Student: The target is a response regulator transcription factor from Paenibacillus, possibly just one domain of it: MLSNEYGLSAREIEVLHKLASGLRNQDIAEALFLSEGTVKNYISTIYSKLNVRGRREAIRKARDSGFMDH

The starting nanobody, numbered sequentially like the target, is: QVQLVESGGGLVQAGGSLRLSCAASGSISSNDEMGWYRQAPGKQRELVATIDNNGITDYADSVKGRFTISRDNAKNTVYLQMNSLKPEDTAVYYCRHLQVIRGRLYDYWGQGTQVTVSS

Predicted starting complex, target first:
């Protein structure tokens, strides 16, 4: 389980799920009732916790762990 | 399934206080976040405060210093202590329980409780 192994909070997993679904930061902010700045901060924290450098790598890591259901 | 029961809303004068409660029942994950959101007439729903299973909190700037979120993990209940209430705090307040079980998100909302702050 990716979230438990890397210490992602439930909120961070929610953001990762939206990001992996293809939403842009503004769309994530609207869906989660957050500012875009707050979303960017969550995304930065997620990249740090997953030890990845960007969106594509984060999504791949999530898929490889079975995090994303179709 | 998780069920959420909210209580504690009502009418209060500006400068007053209210305490909201939301009890969660059902299948509860240890990796969760509980929180309060609000929606005023004609406005979008907004985050008020959240607290995770480790006690880490987050607050909207508009309520910092006035509102305090807390949780009782044994009862799976979240509280929102609202002090120094202003007319602009008038809204329907919704409890939310977000949990992760084996990598899947389960997102639950309460029915909402009305808070009205008179000037």
């Amino acid at each position: 389980m990716l979230s438990n192994e890397y210490g992602l909070s439930a909120r961070e997993i929610e953001v990762l799920h939206k990001l992996a679904s293809g939403l842009r930061n503004q769309d994530i902010a609207e869906a989660l009732f957050l500012s875009e700045g707050t979303v960017k901060n969550y995304i930065s924290t997620i990249y740090s916790k997953l030890n990845v450098r960007g969106r594509r790598e984060a999504i791949r890591k999530a898929r490889d762990s079975g995090f994303m259901d179709h | 399934q998780v069920q959420l029961v909210e209580s504690g809303g009502g009418l209060v004068q500006a400068g007053g206080s209210l305490r909201l409660s939301c009890a969660a029942s059902g299948s509860i994950s240890s990796n969760d976040e509980m929180g309060w959101y609000r929606q005023a007439p004609g406005k979008q729903r907004e985050l008020v405060a959240t607290i995770d299973n480790n006690g880490i909190t987050d607050y909207a700037d508009s309520v910092k210093g006035r509102f305090t979120i807390s949780r009782d993990n044994a009862k799976n209940t979240v509280y929102l202590q609202m002090n120094s209430l202003k007319p602009e705090d008038t809204a329907v307040y919704y409890c939310r329980h977000l949990q992760v079980i084996r990598g899947r998100l389960y997102d639950y909302w309460g029915q909402g409780t009305q808070v009205t702050v008179s000037s």

Tutor: All structures here are predicted, and every outcome is computed from them rather than measured.

Student: The first trial is L105->M/D107->P, in the binder's CDR3. What happens?

Tutor: L105 rests against target I13, E14 and H17, and D107 sits near the like-charged E14. The pair ranks far worse than the parent, our running best, with no reliable pose. Any relief of repulsion may be outweighed by altered packing or loop shape.

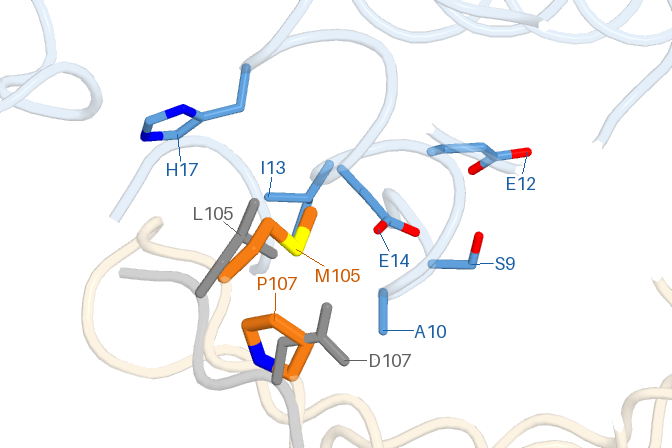
L105->M/D107->P laid onto the parent's pose near target I13, E14 and H17, with old side chains gray, new ones orange and target residues blue. Here and below, any dashes link polar atoms that lie close in one sampled model; a bond that most other predictions lack is treated as absent in the text.

Student: What about D58->F/L105->G?

Tutor: D58, in CDR2, grazes target Y42, while L105 lies on the helix carrying target E14. The calculation strongly disfavors this variant and cannot place it confidently. Glycine removes a packing side chain and may loosen the loop, though F58 could also contribute.

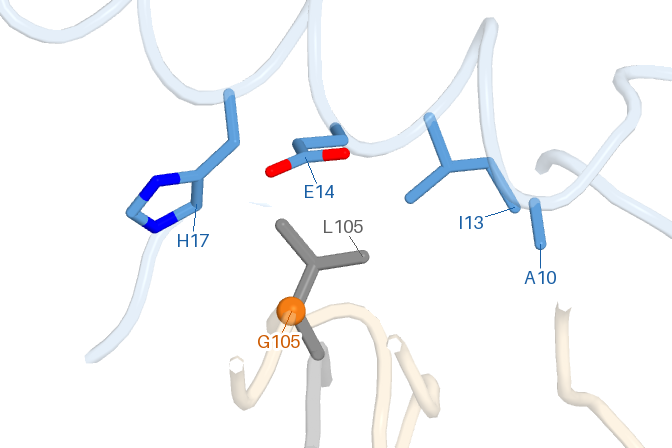
L105->G beside target I13, E14 and H17.

Student: And a ring at 105, with D32->V/L105->F?

Tutor: D32, in CDR1, only brushes target A10, and L105 has the same helix contacts. This is predicted to be highly deleterious, again without a dependable pose. Phenylalanine may be too bulky there, but its effect cannot be separated from valine's.

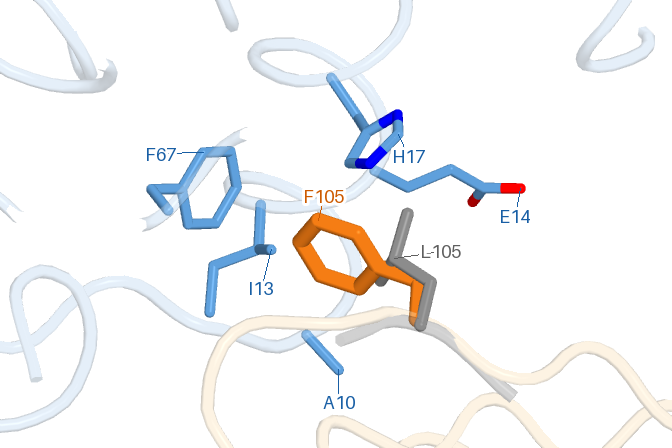
L105->F laid onto the parent's pose near target I13, E14, H17 and F67.

Student: How does T50->Y/L98->Y fare?

Tutor: T50, in CDR2, scarcely reaches target R11, and L98, in CDR3, sits against target A10 and E14. The variant ranks far worse. Its placement is uncertain, so crowding by two large rings is only a guess.

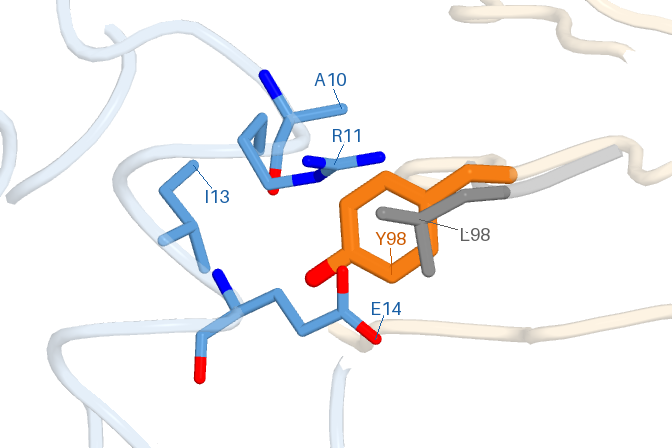
L98->Y laid onto the parent's pose near target A10, R11 and E14.

Student: What does D32->M/R104->N do?

Tutor: D32 skims target A10, and R104, in CDR3, leans on target D69. The pair is predicted to be neutral, so the parent stays. M32 remains marginal and N104 finds no lasting partner, suggesting that the arginine's contact is dispensable.

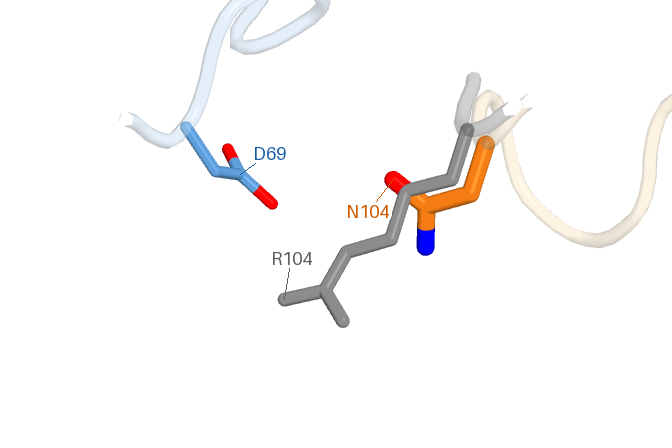
R104->N beside target D69.

Student: And D32->T alone?

Tutor: This replaces the same aspartate at the edge of target A10, and ranks about level with the parent, which we keep. T32 has no stable contact, and binder N31 loses its hydrogen bond to the target's A10 backbone. That bond apparently matters little.

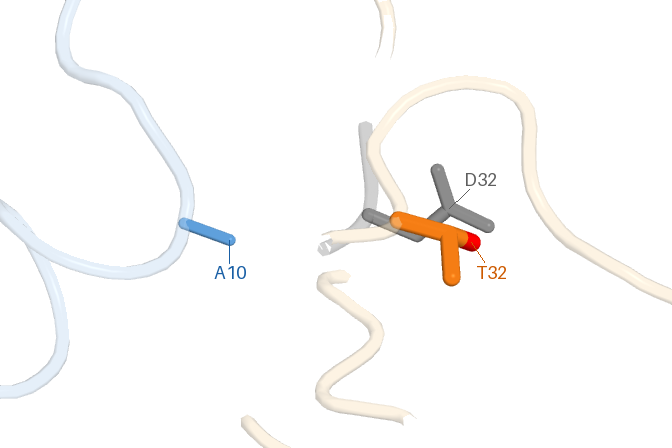
D32->T beside target A10.

Student: What comes of N31->L/L98->M?

Tutor: N31 makes that backbone bond, and L98 touches target A10 and E14. The variant ranks better and becomes the parent. L31 now lies against target A10, while M98 keeps both of leucine's partners. Binder G103 gains a backbone hydrogen bond to target H17, although binder L105 leaves target I13 and binder E33 nears the like-charged target E14. Nonpolar cover for the small alanine may help, but neither mutation can be credited alone.

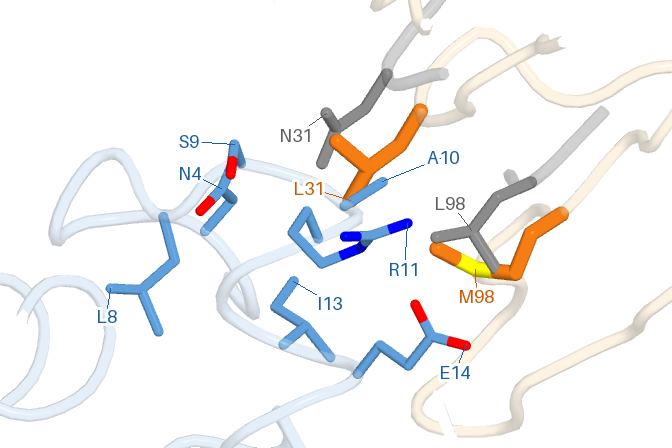
N31->L/L98->M around target S9, A10 and E14.

Student: From that parent, what about D32->Y/L105->P?

Tutor: D32 still grazes target A10, and L105 contacts target E14 and H17. This design is predicted to bind much more tightly, and both mutations are carried forward. Y32 and P105 have the same partners as before. Binder E33 is no longer close to target E14, and binder R104 loses its packing and salt bridge with target D69. The contacts hardly explain so large a gain; proline may stiffen CDR3 in a suitable shape, though tyrosine could contribute.

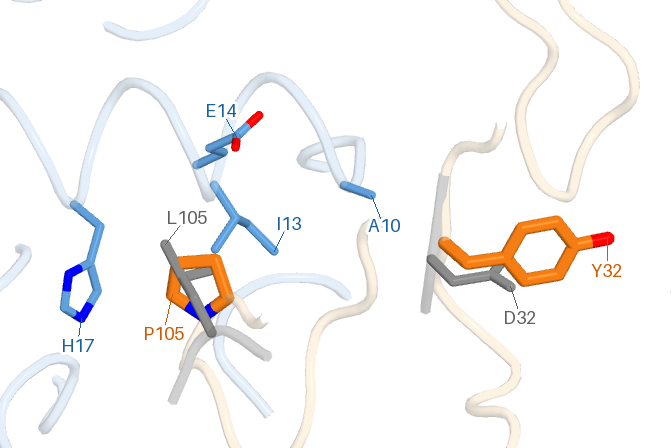
D32->Y/L105->P near target A10, E14 and H17.

Student: What happens with R96->Y?

Tutor: R96, in CDR3, forms a salt bridge with target E14 while sitting near the positive target R11. The mutation is expected to hurt badly. Y96 still hydrogen-bonds to E14, and binder M98 gains contact with R11, but binder D107 now lies close to that target glutamate. A neutral hydrogen bond probably cannot replace a positive charge among these acids.

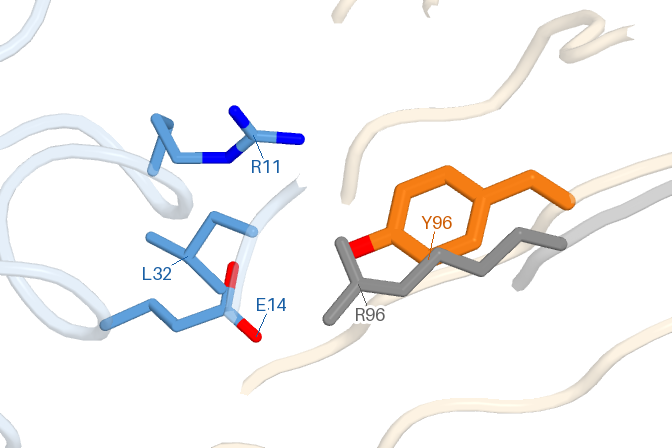
R96->Y near target R11, E14 and L32.

Student: And M98->N/P105->T?

Tutor: M98 covers target A10 and E14, and P105 meets target E14 and H17. The pair is heavily disfavored by the calculation, and no trustworthy pose emerges. These polar replacements may sacrifice both nonpolar packing and loop rigidity.

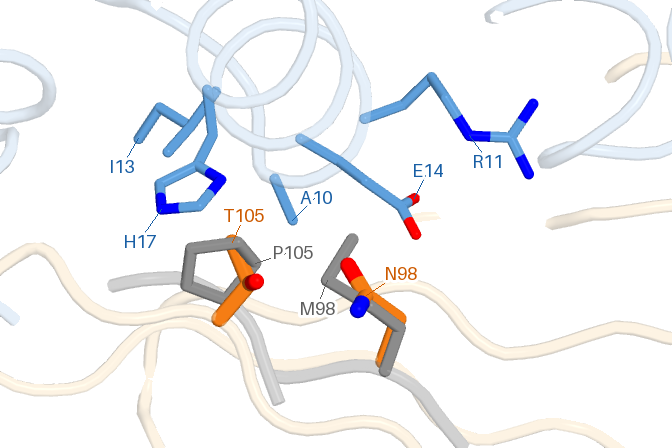
M98->N/P105->T near target A10, E14 and H17.

Student: How about L31->M/P105->N?

Tutor: L31 rests on target A10, and P105 on target E14 and H17. Predicted binding is far weaker, with no convincing placement. Methionine is the more conservative change, so I suspect the loss of proline, without proof.

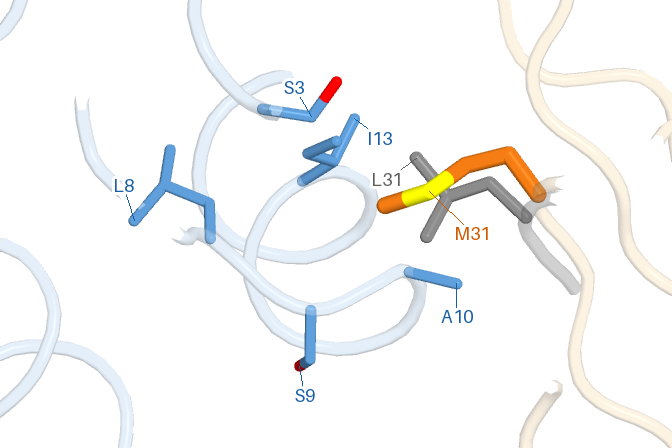
L31->M near target S3, A10 and I13.

Student: What does L31->R/Y32->H do in CDR1?

Tutor: Both old residues meet target A10, Y32 only faintly. The variant ranks far worse. H32 stays peripheral, while R31 hydrogen-bonds to target S3, N4 and the L8 backbone. Those bonds may not repay the lost packing and the cost of stripping water from a charge. Losing tyrosine may matter too.

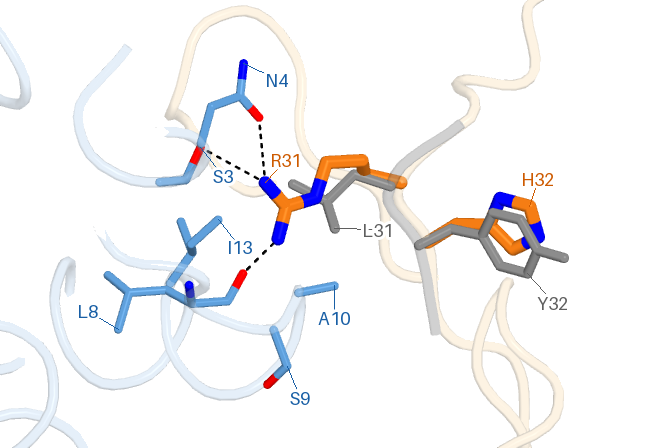
L31->R/Y32->H near target S3, N4, L8 and A10.

Student: And V100->W/R102->V in CDR3?

Tutor: V100 sits against target A10 and I13, and R102 brushes target M1. The pair is predicted to be strongly deleterious. V102 has no steady partner, whereas W100 spreads over target A10, I13, E14, H17 and F67 and hydrogen-bonds to the A10 backbone. Meanwhile binder P105 loses target E14 and H17, so tryptophan may gain its contacts by displacing a useful neighbor.

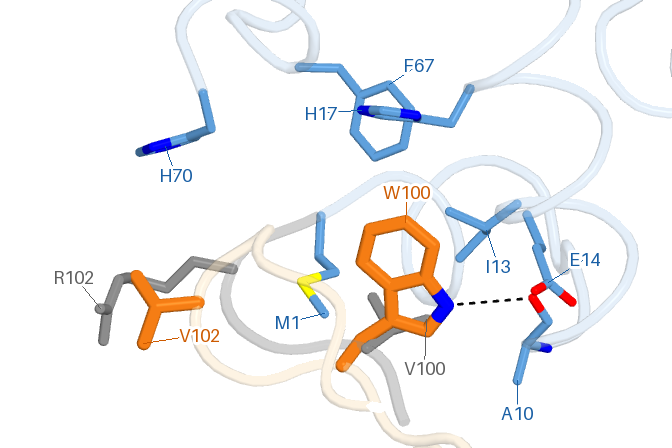
V100->W/R102->V near target M1, A10, I13, E14, H17 and F67.

Student: What about L31->F/R104->F?

Tutor: L31 contacts target A10, while R104 now just skims target H17 and H70. The ranking is essentially unchanged, and the parent stays. F31 reaches target S3, S9, A10 and I13, and F104 lies against target H17, F67 and H70. These added contacts don't explain the flat result.

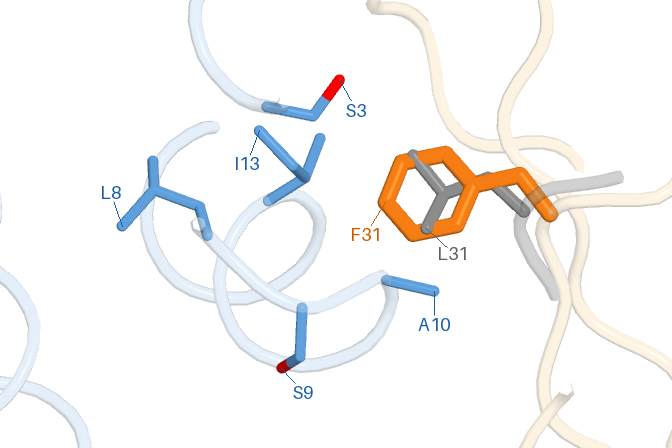
L31->F near target S3, S9, A10 and I13.

Student: How does G103->N fare?

Tutor: G103, in CDR3, lightly touches target M1, I13, H17 and F67. The mutation is predicted to be beneficial and joins the parent. N103 hydrogen-bonds to the backbones of target L2 and S65 and nestles against L2 and F67. Its amide probably helps by bridging two stretches of the target, which glycine has no side chain to do.

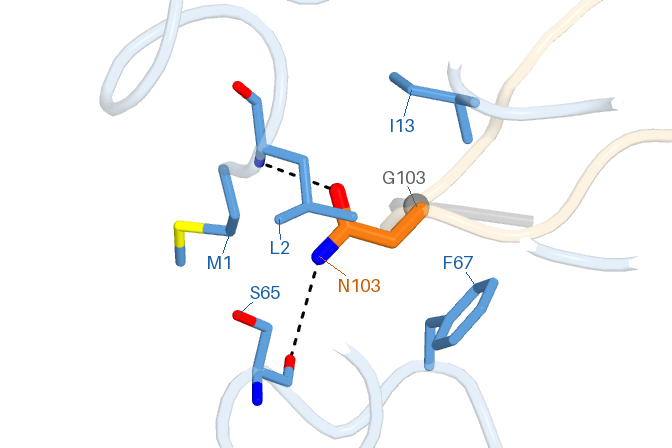
G103->N near target L2, S65 and F67.

Student: What follows from R96->I/P105->Q?

Tutor: R96 pairs with target E14, and P105 rests on target E14 and H17. This ranks far worse than the new parent. The binder shifts, leaving I96 grazing target R55 and Q105 against target I43 and Y47. Binder L31 loses target A10, and binder E33 loses its salt bridge to target R11. Removing charge and proline together probably unseats the interface.

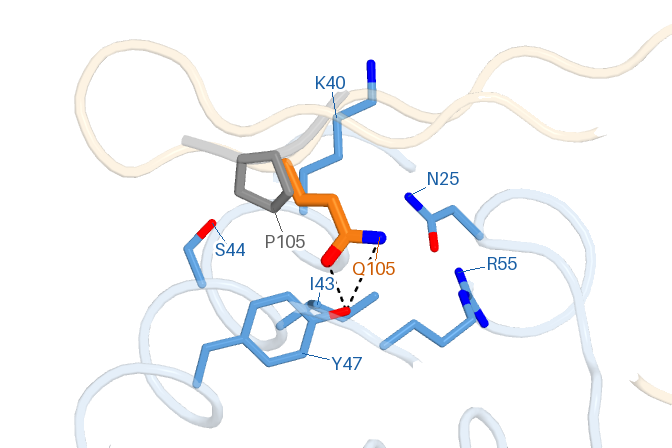
P105->Q near target I43, Y47 and R55, with the parent laid onto the new pose.

Student: And L31->I/Y32->F?

Tutor: In this parent L31 touches target S3 and A10, and Y32 brushes that alanine. The pair is predicted to be neutral and is not kept. I31 retains only A10, and F32 stays marginal, suggesting that neither leucine's exact shape nor tyrosine's hydroxyl is essential.

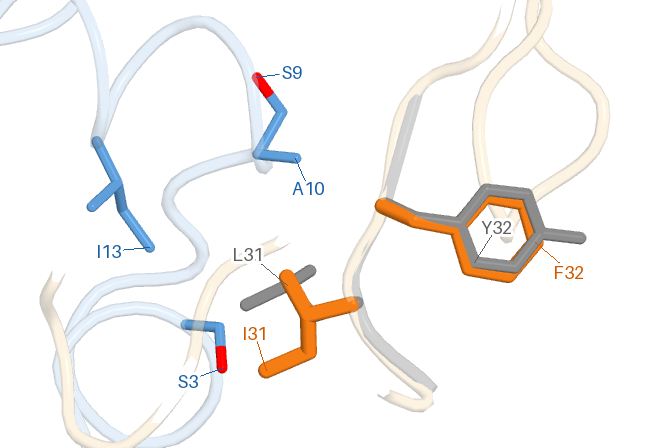
L31->I/Y32->F near target S3 and A10.

Student: What about L31->F/R104->V?

Tutor: L31 lies against target S3 and A10, while R104 has no consistent partner. The variant ranks about the same, so the parent stands. F31 adds target S9 and I13, and V104 just reaches target H17. Both positions seem to tolerate nonpolar side chains of different sizes.

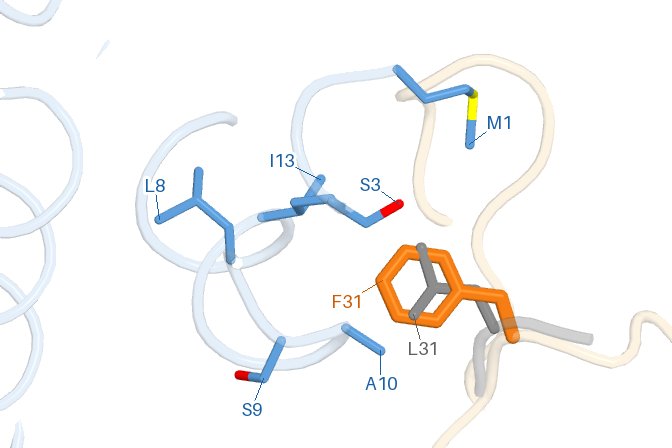
L31->F near target S3, S9, A10 and I13.

Student: Which design is best overall?

Tutor: The one carrying N31->L/D32->Y/L98->M/G103->N/L105->P. It ranks far better than the start and has a confidently predicted interface: QVQLVESGGGLVQAGGSLRLSCAASGSISSLYEMGWYRQAPGKQRELVATIDNNGITDYADSVKGRFTISRDNAKNTVYLQMNSLKPEDTAVYYCRHMQVIRNRPYDYWGQGTQVTVSS

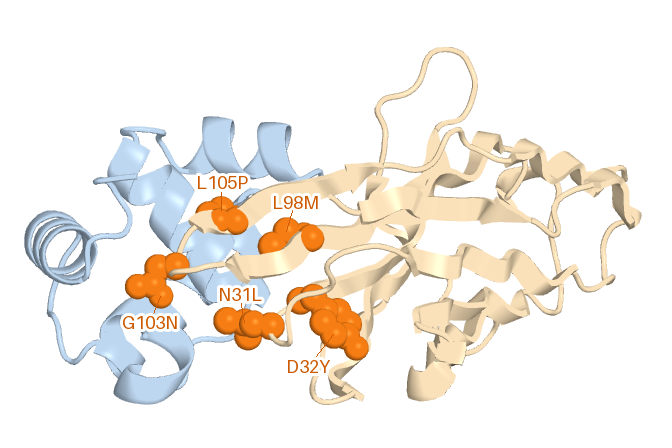
The final complex, with the target pale blue, the binder pale orange and side chains that differ from the start as orange spheres.

Student: So what does this target want from a binder?

Tutor: The predictions favor nonpolar cover along the target helix from A10 to H17, supplied by binder L31, M98, V100 and P105. They favor complementary charges beside it, with binder R96 against target E14 and binder E33 against target R11, and an asparagine at binder 103 to bond with target backbone. Framework Y37, R45, L47 and W109 cover target F33 and L34, though these binder residues, like E33, are never varied.

Binder 31 accepts leucine, isoleucine or phenylalanine, and 32 and 104 are fairly permissive. The calculation disfavors losing R96. It also disfavors variants that replace P105, put tyrosine or asparagine at 98, tryptophan at 100 or arginine at 31, although those lessons come from paired mutations. Extra contacts alone do not reliably improve predicted binding.